The target is a dinitrogenase iron-molybdenum cofactor biosynthesis domain-containing protein from Pseudomonadota: MPRPIRIACATESGRLIDGHFGSCRAFAIWDVGPDDITFIEARSTLEADESADRNRARAELIQDCQITYVQEIGGPAAAKVVRAGVHPLRVAPGTSMHAMLERLQQALRKPPPWLARVMGIEAASLARYRLHIEQAEEG

The starting binder is a nanobody, numbered sequentially rather than by an antibody scheme: QLQLVESGGGLVQAGGSMRLSCAASGFTGIFAMGWHRQAPGKQRELVAKIAGEYANYDDSVKGRFTISRDNTKNTVYLQMNSLKVEDTAVYYCAALTLEGKFLAEYWGQGTQVTVSS

Here is the predicted structure of the unmutated complex.
Amino acid sequence: MPRPIRIACATESGRLIDGHFGSCRAFAIWDVGPDDITFIEARSTLEADESADRNRARAELIQDCQITYVQEIGGPAAAKVVRAGVHPLRVAPGTSMHAMLERLQQALRKPPPWLARVMGIEAASLARYRLHIEQAEEG
Amino acid sequence: QLQLVESGGGLVQAGGSMRLSCAASGFTGIFAMGWHRQAPGKQRELVAKIAGEYANYDDSVKGRFTISRDNTKNTVYLQMNSLKVEDTAVYYCAALTLEGKFLAEYWGQGTQVTVSS
Repeated sequence: MPRPIRIACATESGRLIDGHFGSCRAFAIWDVGPDDITFIEARSTLEADESADRNRARAELIQDCQITYVQEIGGPAAAKVVRAGVHPLRVAPGTSMHAMLERLQQALRKPPPWLARVMGIEAASLARYRLHIEQAEEG
Repeated sequence: QLQLVESGGGLVQAGGSMRLSCAASGFTGIFAMGWHRQAPGKQRELVAKIAGEYANYDDSVKGRFTISRDNTKNTVYLQMNSLKVEDTAVYYCAALTLEGKFLAEYWGQGTQVTVSS
């Protein structure tokens, strides 16, 4: 069984993904697996915004997450998020957390390659990489 | 004003059922609501929580307890079936909100549930 993935939703309302990465007041943290969805916690951006580099601190606030969903993110902030190991995804205005969580859960059942890597197919990625190396050594 | 009002507790025989209610009023945004319990001499422990439409349970109550909510009333329910003496505790409703950038947890006054054998 692949492990659930952890995601951060940028929010102002607590119900919509209506936060911009650089200005949202909170990230709602969820663990999403193919069979269940768990709310973990809300994380305030208050302390991160006291940092000299606010966007780096915000990225570090969510660095345990594999994906962050945002209404908007600027290029320099997105680079910091990617450096923290988090995959940023923009959502259409008005997107609810419920709708996005349902879409993600469905995708986890038939994941595209990048999402499969995120789901904890790290061992499968290593196994696939070793298989590729073995095939090259045989050829 | 912000209020969590619990109701439904009381005395019940082991094997019986009971339903707790928690009405939240005055809140403009709630991330999650849940039920905790505190038995005599024990620390308060999470029983069940609900965020959006997603419910999660402590292992000791899975299959016996169901948390649900009425979105139109900001009310959460805890349906407790197959009650055991070890379920005896004060049950507290909790709500997690964001006020500006401060996370706030609000608690009800608690309702006693006593399960007799």

The site spans target strands and their neighboring helices and loops. Target Trp30, Ile37, Phe39 and Ala42 form a hydrophobic face, with His98 and Glu102 toward the binder's CDR2 loop and Arg25 and Leu46 toward CDR3. All structures here are computed, so every effect on binding is a prediction rather than a measurement. Each trial is compared with the template, the best design so far.

Trial 1 makes the CDR3 swap L98R, and the predicted effect is strongly negative. Leucine rests against target Arg25 and Ala26, whereas the arginine variant cannot be placed reliably. Repulsion from Arg25 is a plausible cause.

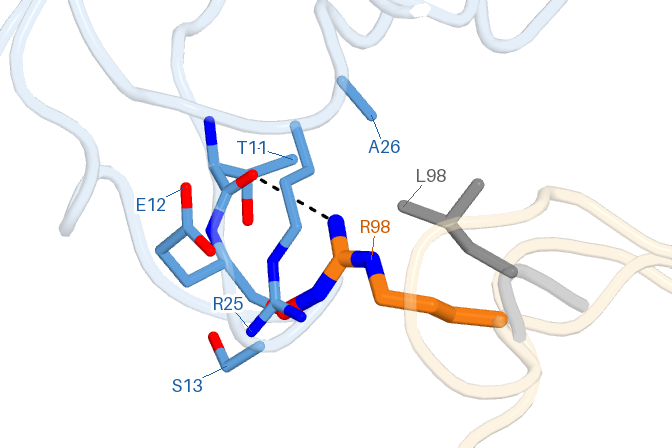
L98R is shown with the old side chain gray, the new one orange, and target residues including Arg25 and Ala26 blue. Each close-up shows one of several predicted models, with close polar atoms joined by dashes; the discussion ignores those that don't recur across predictions.

Trial 2, G52L in CDR2, is predicted to bind more tightly. Glycine has no stable partner, but leucine reaches target Trp30, Met97 and His98, probably burying exposed hydrophobic surface. Binder Asn56 also gains a hydrogen bond to the target's Ile37 backbone. This becomes the template.

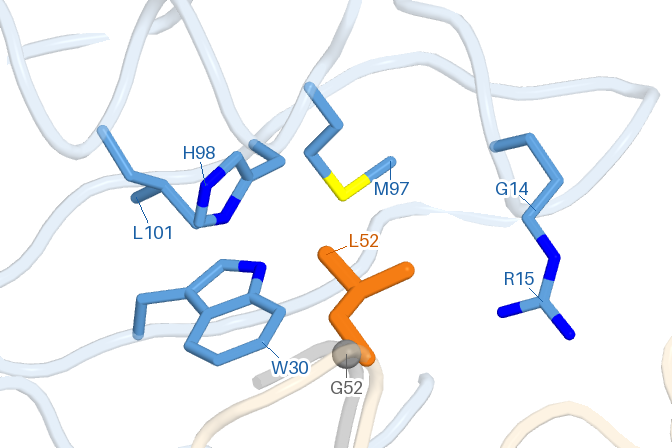
G52L is shown beside target Trp30, Met97 and His98.

In trial 3, L98F leaves predicted binding about the same. The ring touches target Arg25 as well as Ala26, and binder Lys101 meets target Leu46, but contacts with target Arg43 and the Ile37 backbone are lost elsewhere. These changes may cancel, and the template keeps leucine.

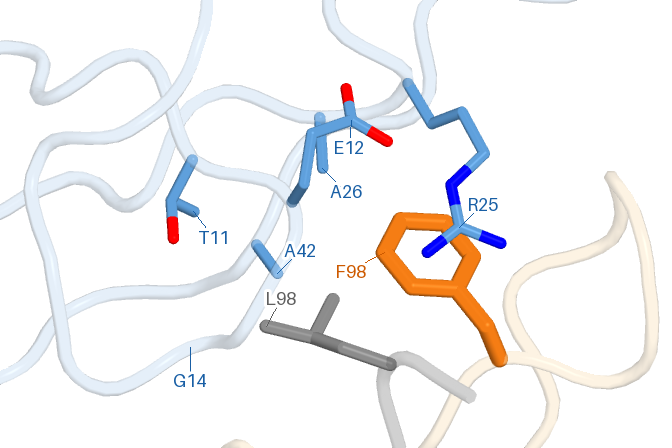
L98F appears with target Arg25 and Ala26.

Trial 4 introduces L96D in CDR3, with a negative predicted effect. Leucine lies against target Phe39, which aspartate only grazes, and binder Lys49 and Asn56 lose hydrogen bonds to that strand. A carboxylate is probably costly to bury beside this aromatic ring.

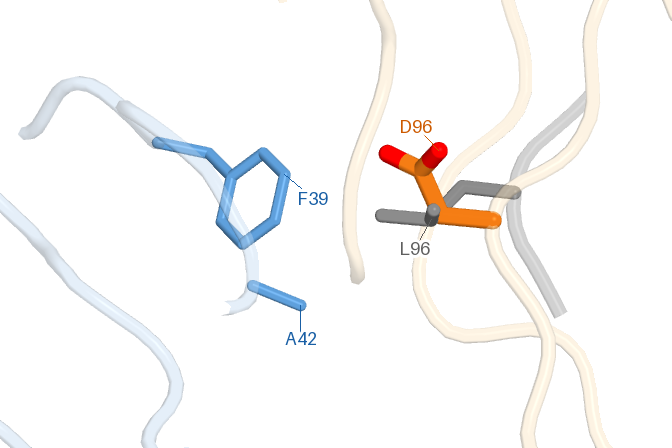
L96D is drawn with target Phe39 and Ala42.

Trial 5 pairs N56L in CDR2 with L103Y in CDR3 and is predicted to bind more weakly. Binder Leu56 still touches target Thr38 but cannot make asparagine's hydrogen bonds to it or to the Ile37 and Phe39 backbone. Binder Tyr103 keeps target Ala42 and Ser44 while losing Arg43, and binder Tyr54 leaves target Leu101. Either swap could be responsible, and neither is kept.

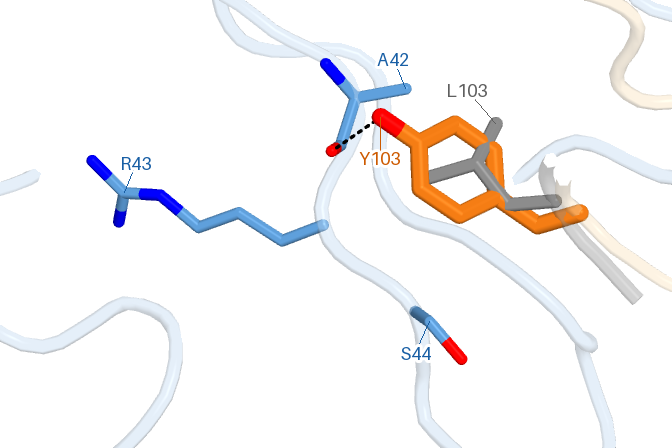
L103Y is shown near target Ala42, Arg43 and Ser44.

For L52M, in trial 6, the predicted effect is neutral. Methionine covers target Trp30, Met97 and His98 as leucine does, while binder Phe31 also reaches Trp30. Either hydrophobic chain seems to suit the patch, and leucine stays.

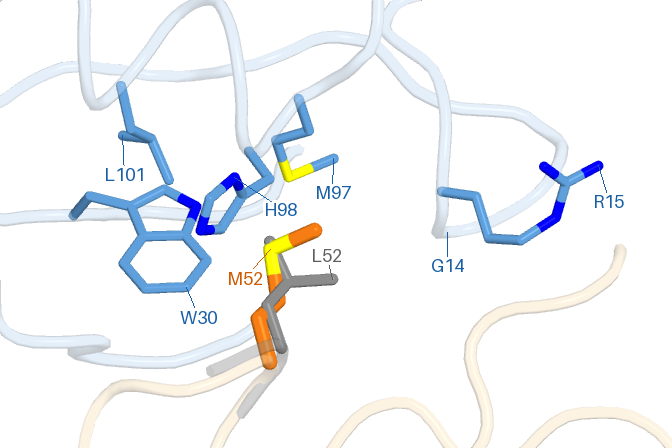
L52M appears among target Trp30, Met97 and His98.

Trial 7 combines E53H and N56Q in CDR2, and the predicted effect is positive. Histidine touches target His98 more lightly than glutamate does, and glutamine stays against target Thr38 without asparagine's hydrogen bonds. Binder Lys49 loses its bond to the target's Phe39 backbone, and binder Tyr54 loses target Leu101. These contacts do not explain the gain, and neither swap can be credited alone. Both enter the template.

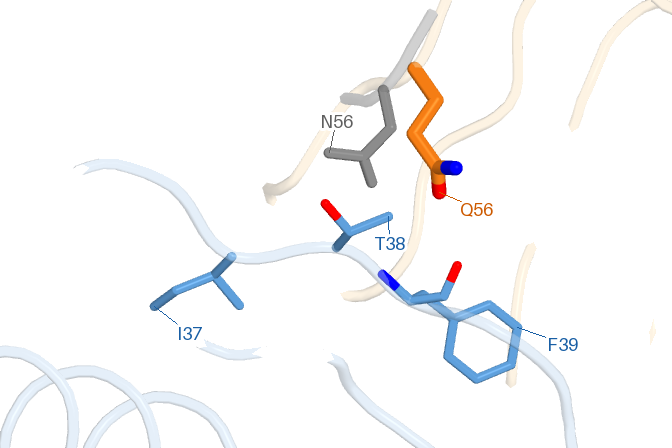
N56Q is drawn beside target Ile37, Thr38 and Phe39.

Trial 8, F102W in CDR3, brings no clear change in predicted binding. Both rings lean on target Leu46, so the larger one finds no new partner, although binder Leu98 now touches target Glu12. Phenylalanine is retained.

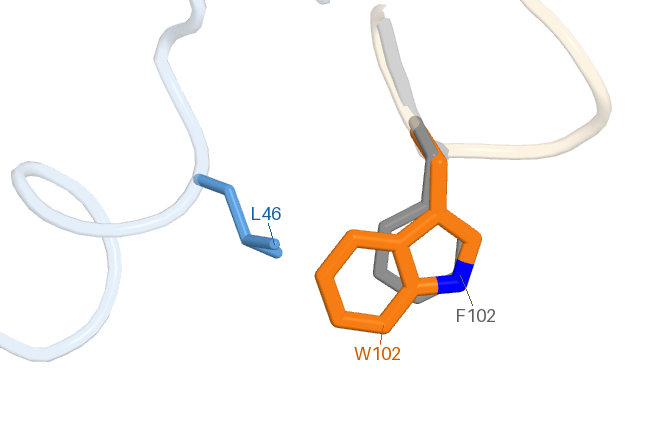
F102W is shown with target Leu46.

With K101S in CDR3, trial 9 is predicted to bind about as tightly as the template. Lysine lies along target Leu46, while serine only brushes Arg25, Ser44 and Leu46, and binder Leu98 again picks up target Glu12. The lysine stays, though its length and charge appear dispensable.

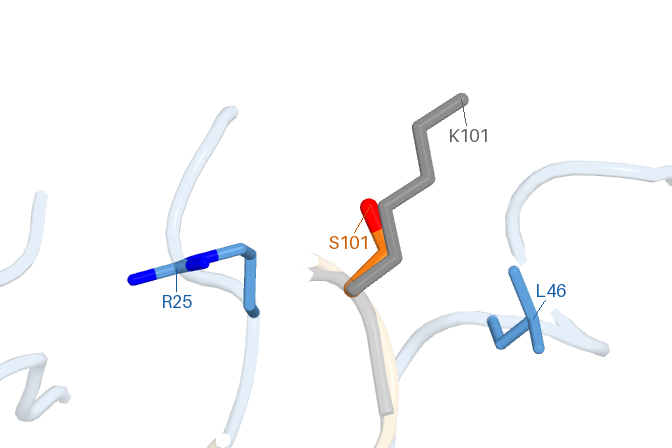
K101S appears near target Arg25 and Leu46.

Trial 10 makes L96W and is predicted to bind more weakly. Tryptophan loses leucine's contact with target Phe39 and finds no lasting replacement, while binder Phe31 and Ala51 separate from target Ala26 and Trp30, respectively. Taken with the aspartate result, this suggests that the position needs both nonpolar character and moderate size.

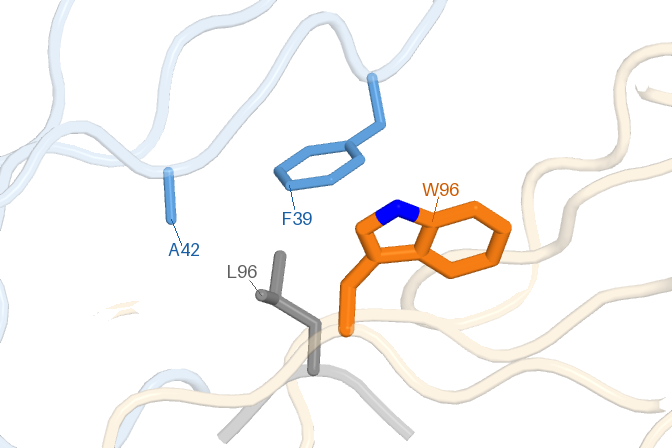
L96W is shown with target Phe39 and Ala42.

The CDR1 swap F31W, in trial 11, has a neutral predicted effect. Both rings contact target Thr11, Gly14, Ala26 and Ala42, with tryptophan trading Ala28 for Ser13. Binder Tyr54 regains target Leu101 as binder Ala51 loses target Trp30. The surface seems to accept either aromatic, and the template is unchanged.

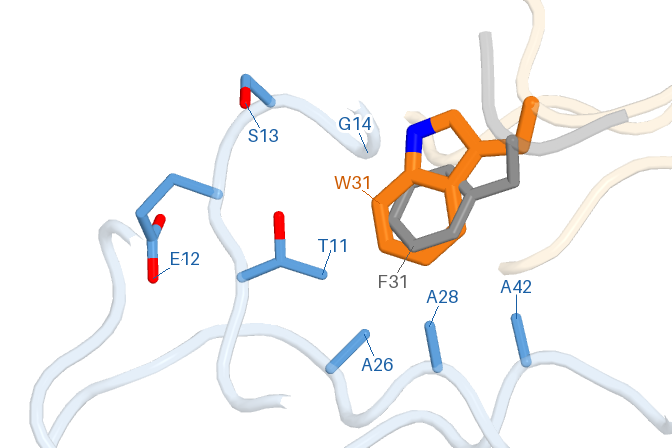
F31W is drawn among target Thr11, Ser13, Gly14, Ala26, Ala28 and Ala42.

Trial 12, Y54L in CDR2, is predicted to bind far more weakly. Leucine preserves the contacts with target Trp30 and Ile37 and touches His98, but it cannot supply tyrosine's hydrogen bonds to His98 and Glu102. The likely lesson is that this spot rewards a ring that covers the strands while presenting a hydroxyl to the helix.

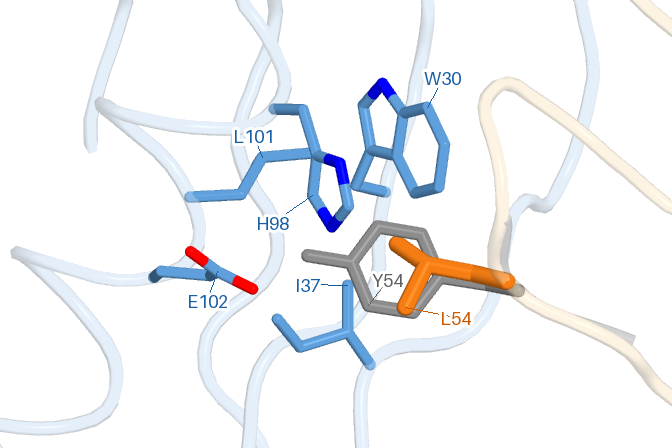
Y54L appears with target Trp30, Ile37, His98 and Glu102.

In trial 13, L52G has a strongly negative predicted effect. Glycine gives up leucine's contacts with target Trp30, Met97 and His98, and binder Phe31 reaching target Phe39 does not compensate. The reversal supports trial 2: filling this patch still seems important after the neighboring CDR2 swaps.

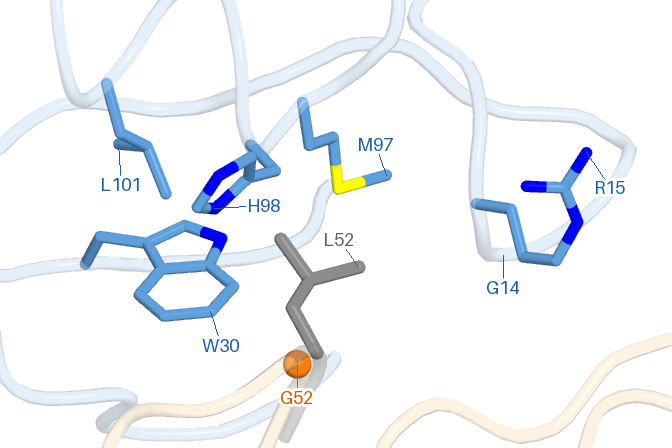
L52G is shown beside target Trp30, Met97 and His98.

Trial 14 introduces K101W, and the variant is predicted to bind much more weakly. Tryptophan keeps target Leu46 and adds Arg25 and a backbone hydrogen bond with Ser44, but the binder shifts on the target. Since serine is tolerated here, the ring's bulk is a likelier cause than the lost charge.

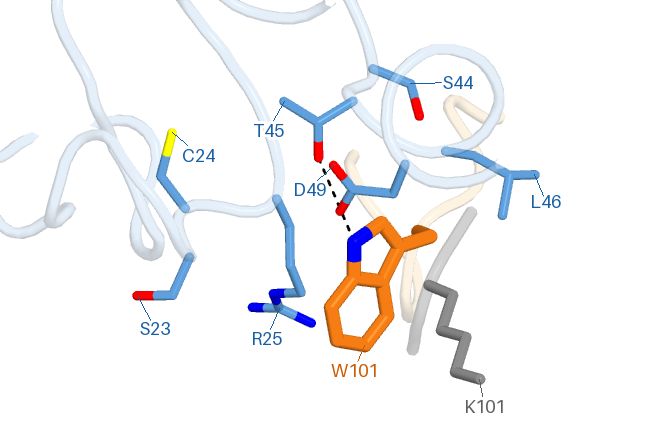
K101W is drawn with target Arg25, Ser44, Leu46 and Asp49.

Trial 15 makes G29V in CDR1, with a positive predicted effect. Valine settles against target Ser13, which glycine hardly reaches. Binder Phe31 exchanges target Ala26 for Phe39, and binder Tyr54 recovers target Leu101. The branched side chain may both add contact surface and restrain the loop. The swap joins the template.

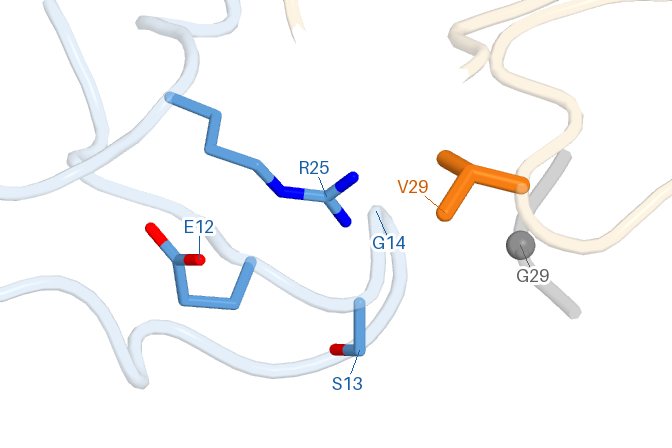
G29V appears near target Glu12, Ser13 and Gly14.

In trial 16, F102A makes little difference to predicted binding. Alanine loses the ring's contact with target Leu46, while binder Lys101 is no longer close to the similarly charged target Arg54. The ring may contribute little, or reduced repulsion may offset its loss. The swap is not kept.

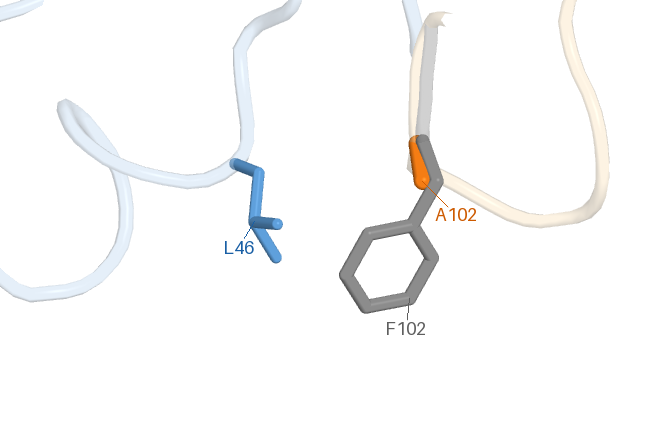
F102A is shown beside target Leu46.

Trial 17, L98I, has a neutral predicted effect. Both isomers rest against target Arg25, and binder Phe31 loses target Ala28 at no evident cost. The exact nonpolar shape seems unimportant here, and leucine remains.

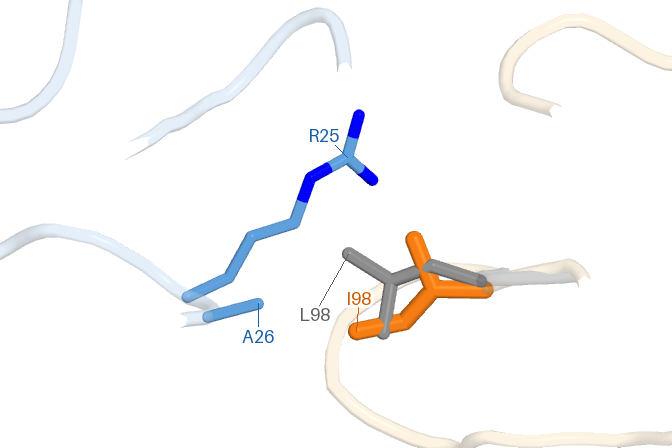
L98I is drawn with target Arg25 and Ala26.

The best design comes from trial 15, carries G29V, G52L, E53H and N56Q, and is predicted to bind far more tightly than the start: QLQLVESGGGLVQAGGSMRLSCAASGFTVIFAMGWHRQAPGKQRELVAKIALHYAQYDDSVKGRFTISRDNTKNTVYLQMNSLKVEDTAVYYCAALTLEGKFLAEYWGQGTQVTVSS

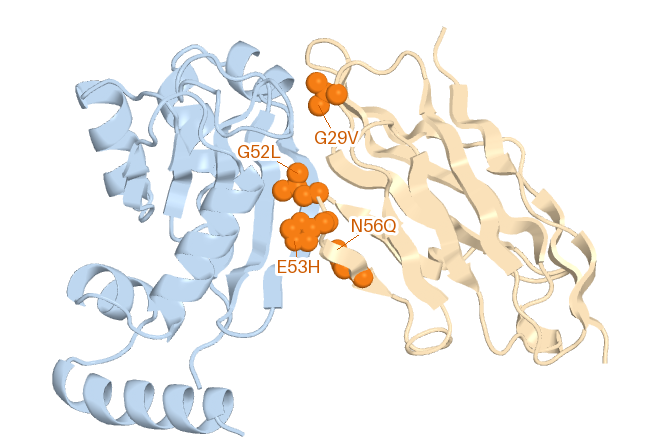
The final complex shows the target in pale blue and the binder in pale orange, with side chains that differ from the start as orange spheres.

The predictions favor a binder anchored through CDR2, with leucine or methionine at position 52 against target Trp30, Met97 and His98, and tyrosine at 54 to reach target Glu102. They also favor valine over glycine at 29, beside target Ser13, and leucine at 96, against target Phe39. Binder His53 and Gln56 are supported only as a pair. Binder position 31 accepts phenylalanine or tryptophan, 98 takes several nonpolar shapes, 101 tolerates serine, and 102 tolerates both alanine and tryptophan. The predictions argue against glycine at 52, leucine at 54, aspartate or tryptophan at 96, arginine at 98, tryptophan at 101, and the combination of N56L with L103Y.